Q: What chemical problem does this site on a MoaD/ThiS family protein from Chloroflexota pose for a nanobody?

A: It mixes oily side chains, mostly on strands, with charged and polar groups. A binder has to cover the oily ones while leaving the polar ones with partners or access to water. All structures and binding effects here are computed, not measured, and may be mistaken.

Q: The target sequence is: MKVSVEFYGQSRIISGTASIDLEIFEEPEISSNVLCRYLVEKLPALLDTVISCDTDMVLPSYMCNLNGYSFVGQNFKVSNGDTVLVIPSQSGG

The starting nanobody is: EVQLVESGGGTVQPGGSLRLSCEVSGTDIDNGIAGWDRQAPGKQRELVATILDDGRKLYADSVKGRFAISRDKDKNTVYLEMNNLKPEDTAVYYCDVEYEDEDTGGLLDSWGQGTQVTVSS

Predicted complex (target, then binder):
Amino acid sequence: MKVSVEFYGQSRIISGTASIDLEIFEEPEISSNVLCRYLVEKLPALLDTVISCDTDMVLPSYMCNLNGYSFVGQNFKVSNGDTVLVIPSQSGG
Amino acid sequence: EVQLVESGGGTVQPGGSLRLSCEVSGTDIDNGIAGWDRQAPGKQRELVATILDDGRKLYADSVKGRFAISRDKDKNTVYLEMNNLKPEDTAVYYCDVEYEDEDTGGLLDSWGQGTQVTVSS
Repeated sequence: MKVSVEFYGQSRIISGTASIDLEIFEEPEISSNVLCRYLVEKLPALLDTVISCDTDMVLPSYMCNLNGYSFVGQNFKVSNGDTVLVIPSQSGG
Repeated sequence: EVQLVESGGGTVQPGGSLRLSCEVSGTDIDNGIAGWDRQAPGKQRELVATILDDGRKLYADSVKGRFAISRDKDKNTVYLEMNNLKPEDTAVYYCDVEYEDEDTGGLLDSWGQGTQVTVSS
């Protein structure tokens, strides 16, 4: 399957890119944890800066949005053709 | 230097409408991410609406179809139009903006002090 991930705010600087395309063979759907593991493999700088090594989820300082339509939190499913937006969350402050 | 002033909060009945304003001074917010969060007493702060640097607008499911975020670059102001308000919308609403630090070129975030919205009969 093919999935795009777009980075916004500080995560764009940390990752060094505005987006990344992932091609994951033989999988019609994956969990957000699996997606996060693929992201860290491709972009090691995300580990413990955007994605938690303990939970394989984005840190509380970020939220995910699916296809520019739904905020899905840290636990969600991803299918072929999906775009995941990694967006700063103002949980502190 | 950079200052955000939220306004437009108040008390309204269920079904009512309010328009929140966030006037920003000290920087140009036209090309950055801006948004609104809210926090009710004893609850976690939650994202309400975000406008991305490419102009896309994203909303929490709980407010989708009722709230509209916008940005006026001439006034350097972010707005949140809230319609069909419900008691569950009662919270302090915070404006947040992202901007480029002129000295470092890095990204900075600022938040306002908040404006109270109360929806009660």

Numbering each chain sequentially, with no antibody scheme, where do they meet?

A: In the binder's CDR2, D53 and R56 form salt bridges with target R12 and E6, while L52 and L58 cover target Y8 and F71. CDR1 touches target Y8 and P88, CDR3 reaches target G9, I13 and Q90, and the framework also contributes.

Q: Does the binder variant I29V+G55D+G106T favour or disfavour binding?

A: It is predicted to favour binding and becomes the working design. Positions 29 in CDR1 and 55 in CDR2 have no steady contact before or after. In CDR3, T106 now grazes target Q10, while binder I33 loses target Y8. Replacing glycines may stiffen the loops, but the contacts don't explain the gain.

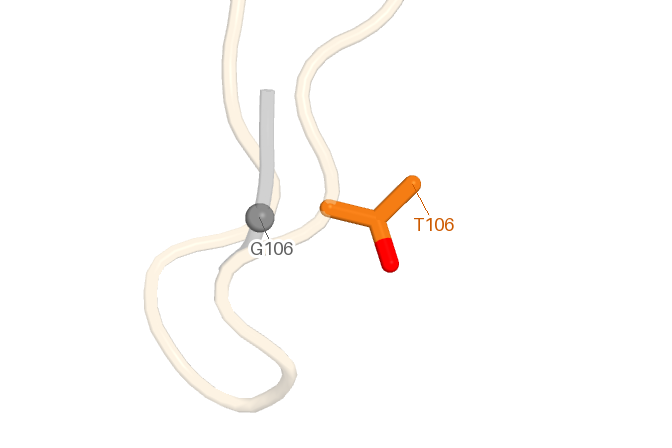
G106T is shown with no target residue near enough to draw; in close-ups, old side chains are gray, new ones orange and target residues blue. Each close-up shows one of several predicted models, with close polar atoms joined by dashes; the description keeps to bonds found in a majority of the models.

Q: Does binding get better or worse with R56L+D96N?

A: Worse, the model suggests. R56 had a salt bridge to target E6 and a hydrogen bond to target Y8; leucine can make neither and only brushes target L85. In CDR3, N96 loses the aspartate's contact with target Q90. Either loss could be responsible.

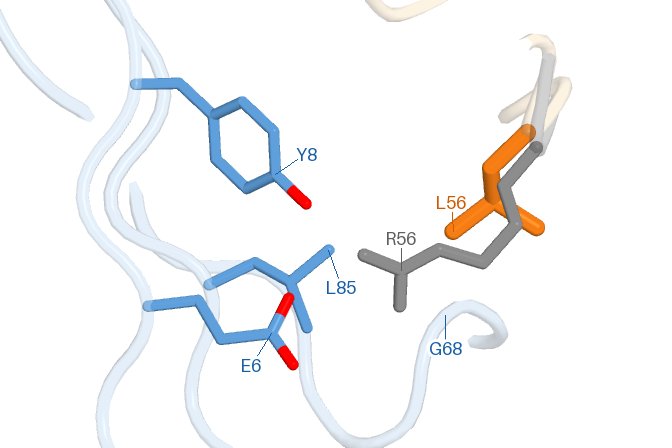
R56L is shown with target E6, Y8, G68 and L85.

Q: Is L107N+D109M favourable or unfavourable?

A: Favourable in the prediction, so both CDR3 swaps stay. N107 gives up the leucine's packing on target G9 and I13, and M109 skims target Q90 as the aspartate did. The gains are next door: binder T106 meets target G9 and hydrogen-bonds through its backbone to target Q10, and binder L108 rests on target P88. The loop seems to settle differently.

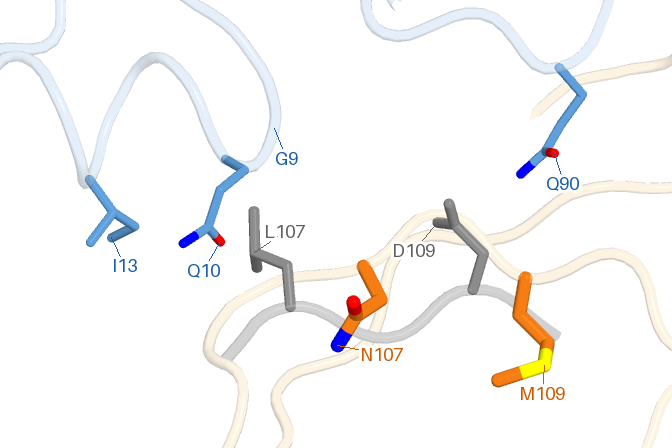
L107N and D109M are shown with target G9, Q10, I13 and Q90.

Q: Does N107L+L108V bind more strongly than the working design?

A: No, predicted binding weakens. L107 regains target G9 and I13 and makes a backbone hydrogen bond to target Q10, and binder W111 picks up target Q90. But V108 loses the leucine's packing on target P88 and backbone bond to target Q90. Binder T106 loses its new contacts, and binder L58 leaves target I87. The losses apparently outweigh the gains.

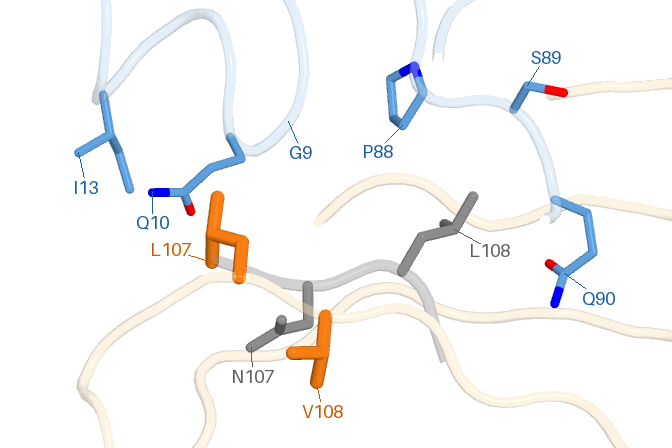
N107L and L108V are shown with target G9, Q10, I13, P88, S89 and Q90.

Q: Should D96H+E98L+T104L count as a downgrade?

A: Yes, a predicted downgrade. In CDR3, H96 and L104 lose faint contacts with target Q90 and Q10. L98, replacing a glutamate that grazed target G9, packs on target P88, but binder I33 loses that same proline. Binder N107 gains target G9 and Q10, while binder T106 and L58 lose packing. The added leucine at 98 may merely displace an existing contact.

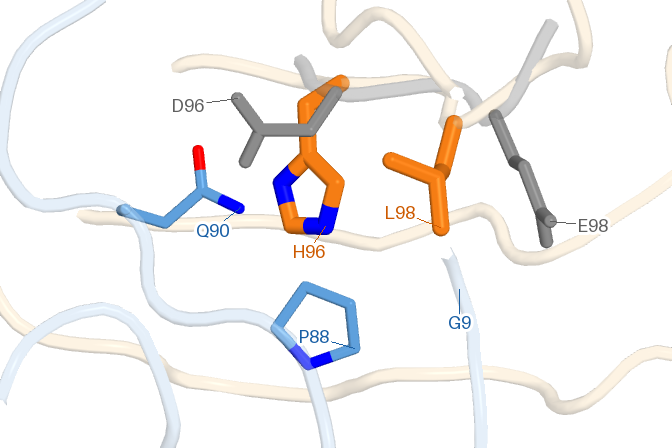
E98L and D96H are shown with target G9, P88 and Q90.

Q: Does D28T+D96E+N107L favour or disfavour binding?

A: It favours binding in the model, and all three swaps carry forward. D96 only grazed target Q90; glutamate, one carbon longer, hydrogen-bonds to target S89 and the backbone of Q90. L107 covers target G9, Q10 and I13, with a backbone bond to Q10, as binder T106 loses its hold there. Binder D37, T50 and L52 gain target S91, F71 and I87 respectively, though binder L58 leaves I87. Position 28 in CDR1 stays out of contact. Since N107L also appeared in a weaker variant, the glutamate's reach is a plausible cause, though it is not isolated.

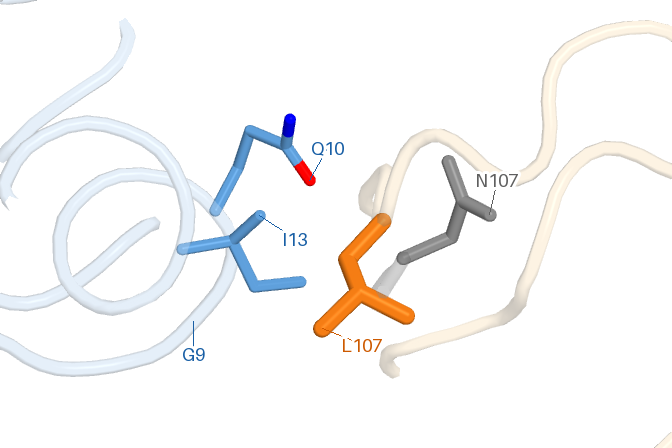
N107L is shown with target G9, Q10 and I13.

Q: Is binding better or worse with L58R+Y59L?

A: Much worse, by prediction, with no reliable binding arrangement. In CDR2, L58 lay against target N65, G68 and F71, while Y59 only skimmed target Y69 and F71. A long, charged arginine probably suits that largely uncharged patch poorly, though the tyrosine's loss may matter too.

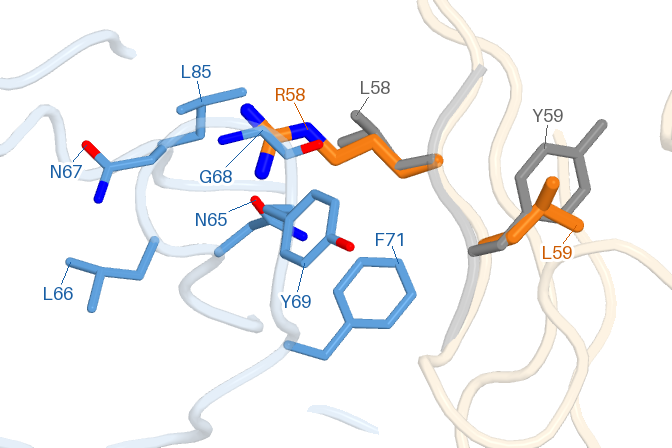
L58R and Y59L, laid onto the earlier design's pose, are shown with target N65, L66, N67, G68, Y69, F71 and L85.

Q: Is D53Y+R56E+M109V favourable or unfavourable?

A: Strongly unfavourable in the model, which cannot place the binder with confidence. Y53 removes the charge paired with target R12, and E56 would set an acid opposite target E6. V109 shortens a methionine that by now packs on target P88 and Q90. Losing both salt bridges is a likely cause.

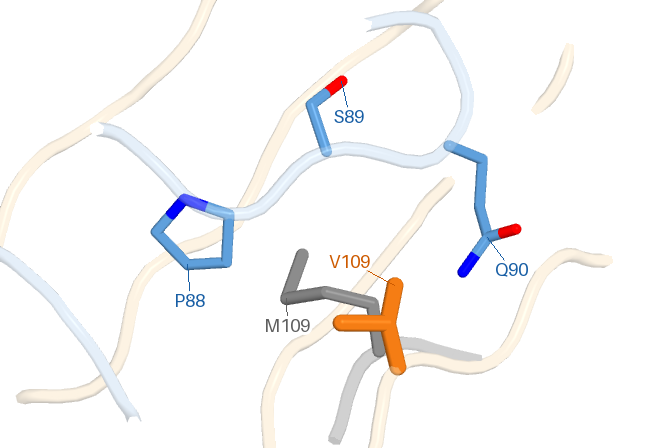
M109V, laid onto the earlier design's pose, is shown with target P88, S89 and Q90.

Q: Does L58V+E96V+L107S strengthen binding?

A: No, predicted binding falls sharply. V58 keeps target G68 and F71 but misses N65. V96 cannot make the glutamate's hydrogen bonds to target S89 and Q90. S107 adds a hydrogen bond to target Q10 but loses I13. Binder D37, L47 and T50 also shed contacts, suggesting that the smaller side chains loosen the wider interface.

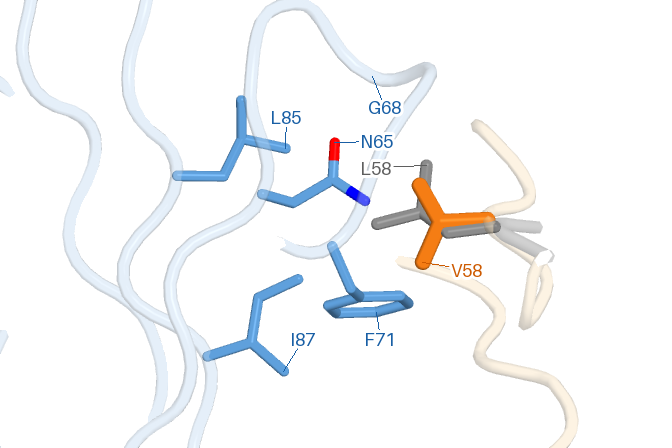
L58V is shown with target N65, G68, F71, L85 and I87.

Q: Is L52F+Y59D a downgrade?

A: Yes, a large predicted one, and no convincing complex forms. L52 sat against target Y8 and I87, where a rigid phenyl ring may not fit. D59 would put a charge where tyrosine brushed the aromatic target Y69 and F71.

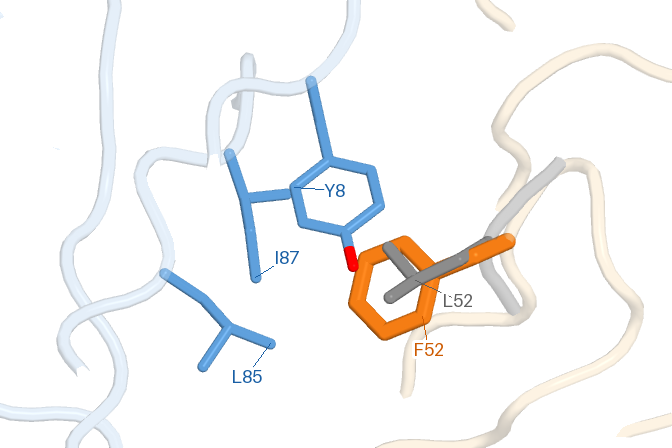
L52F, laid onto the earlier design's pose, is shown with target Y8, L85 and I87.

Q: Does L52F+R56V favour or disfavour binding?

A: It heavily disfavours predicted binding, again leaving the placement uncertain. Besides enlarging the side chain against target Y8 and I87, it removes the salt bridge to target E6. Both L52F variants fare badly, but each carries another swap that could be responsible.

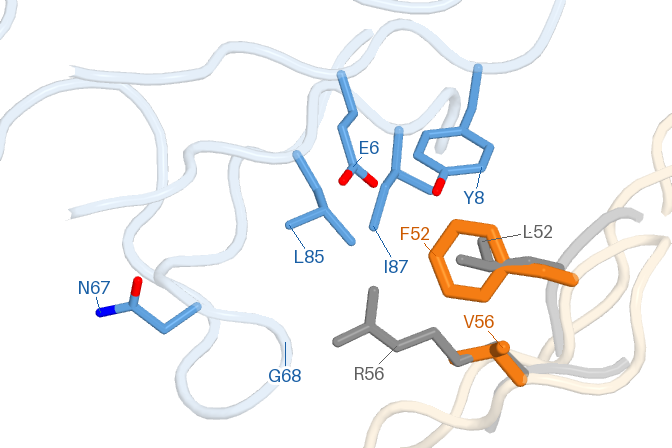
L52F and R56V, laid onto the earlier design's pose, are shown with target E6, Y8, N67, G68, L85 and I87.

Q: Does binding get better or worse with R56Q+L58S+E96Y?

A: Far worse, the model indicates, and it finds no dependable fit. Glutamine lacks the charge to pair with target E6, serine offers little to cover target F71, and tyrosine puts a bulky ring where a carboxylate bonded to target S89 and Q90. Any of these could contribute.

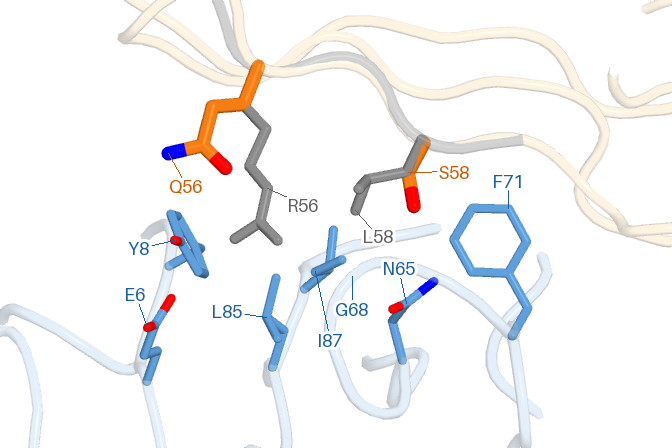
L58S and R56Q, laid onto the earlier design's pose, are shown with target E6, Y8, N65, G68, F71, L85 and I87.

Q: Is T50W+E96T+E98G favourable or unfavourable?

A: Very unfavourable as computed, with no trustworthy docked structure. Tryptophan may crowd the spot where T50 in CDR2 met target F71. T96 is probably too short to keep the bonds to target S89 and Q90, and G98 removes a side chain that lightly touched target G9 and P88.

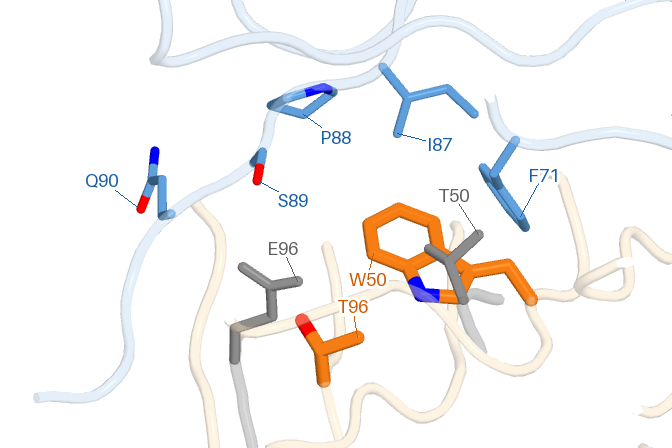
T50W and E96T are shown with target F71, I87, P88, S89 and Q90.

Q: Does R56Y+M109T bring stronger binding?

A: No, binding is expected to be much weaker, and how the chains would meet is unclear. Tyrosine cannot replace the salt bridge to target E6, and threonine has less reach than the methionine on target P88 and Q90. Every variant replacing R56 has fared worse, which points to its charge, though none changes it alone.

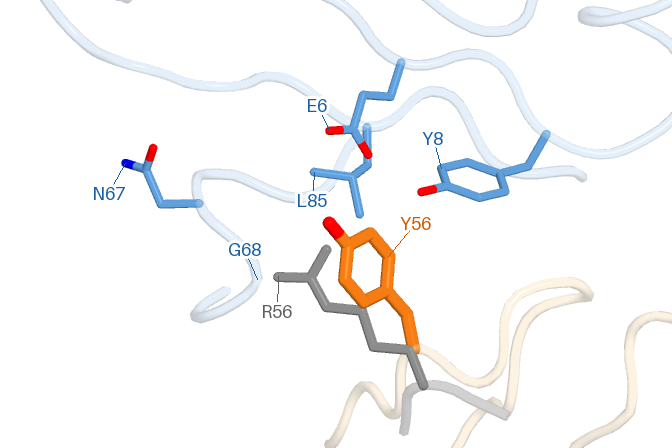
R56Y is shown with target E6, Y8, N67, G68 and L85.

Q: Should T50I+L58V+Y59W count as a downgrade?

A: Yes, a steep one in the prediction. I50 only grazes target F71, on which threonine packed, and I87. V58 retains the leucine's partners, and W59 stays peripheral. Farther off, binder L52 loses target I87, and binder D37 and E96 lose hydrogen bonds to target S91 and S89. These CDR2 shapes may shift how the whole binder sits.

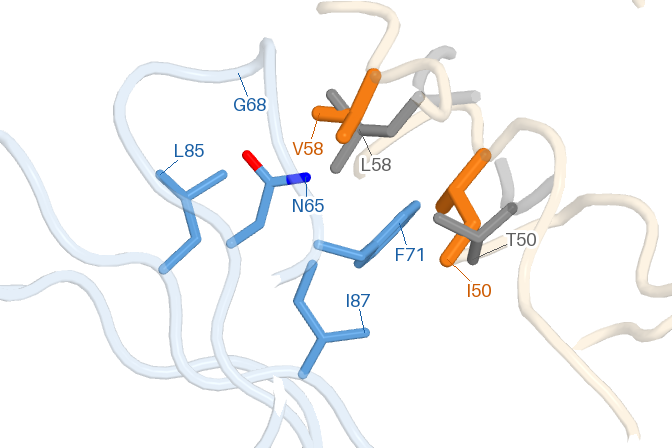
L58V and T50I are shown with target N65, G68, F71, L85 and I87.

Q: Does G32T+L108V favour or disfavour binding?

A: It is predicted to favour binding, and both swaps stay. Neither position 32 in CDR1 nor 108 holds a steady contact before or after. Binder E98 now packs on target G9 and P88 and hydrogen-bonds to the backbone of target Q10, although binder T106 loses Q10 and binder M109 loses its backbone bond to target Q90. The effect seems indirect. L108V may be tolerated here because L108, unlike before, had no contact to lose.

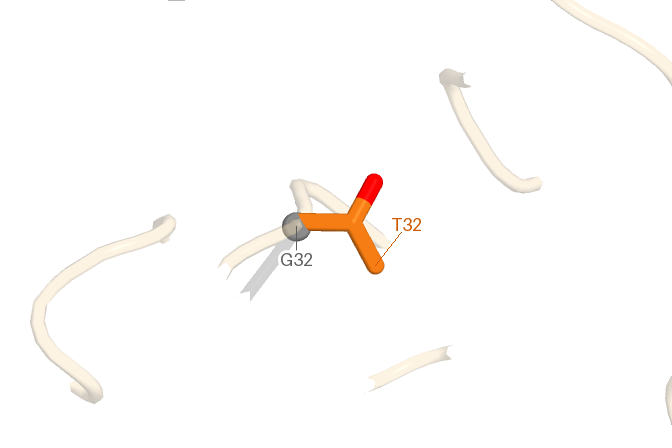
G32T is shown with no target residue near enough to draw.

Q: Which design is best overall?

A: That one, which carries D28T+I29V+G32T+G55D+D96E+G106T+L108V+D109M relative to the start. It is predicted to bind far better, with a confidently modelled interface.

Its sequence is: EVQLVESGGGTVQPGGSLRLSCEVSGTTVDNTIAGWDRQAPGKQRELVATILDDDRKLYADSVKGRFAISRDKDKNTVYLEMNNLKPEDTAVYYCEVEYEDEDTGTLVMSWGQGTQVTVSS

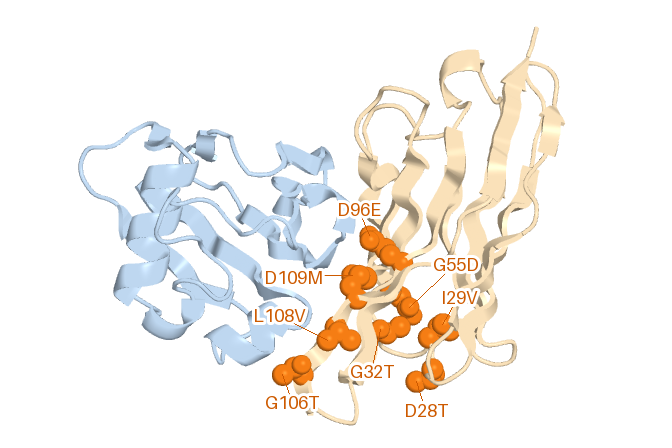
The final complex is shown with the target pale blue, the binder pale orange and side chains that differ from the start as orange spheres.

Q: What does this target want from a binder?

A: The predictions favor complementary charges, with binder R56 facing target E6 and binder D53 facing target R12. They favor moderate-sized side chains on the oily face: binder L52 on target Y8 and I87, binder L47, T50 and L58 around target F71, and binder I33 and M109 on target P88.

Along the polar edge, they favor hydrogen-bond acceptors with enough reach: binder E96 for target S89 and Q90, binder E98 for the backbone of target Q10, and framework D37 for target S91. Binder L107 covers target I13 in the best design, though its value depends on its neighbours.

They argue against losing the positive charge at binder position 56, large rings at 50 or 52, smaller or charged residues at 58, and short or aromatic residues at 96. Because swaps always came in groups, these preferences remain inferences.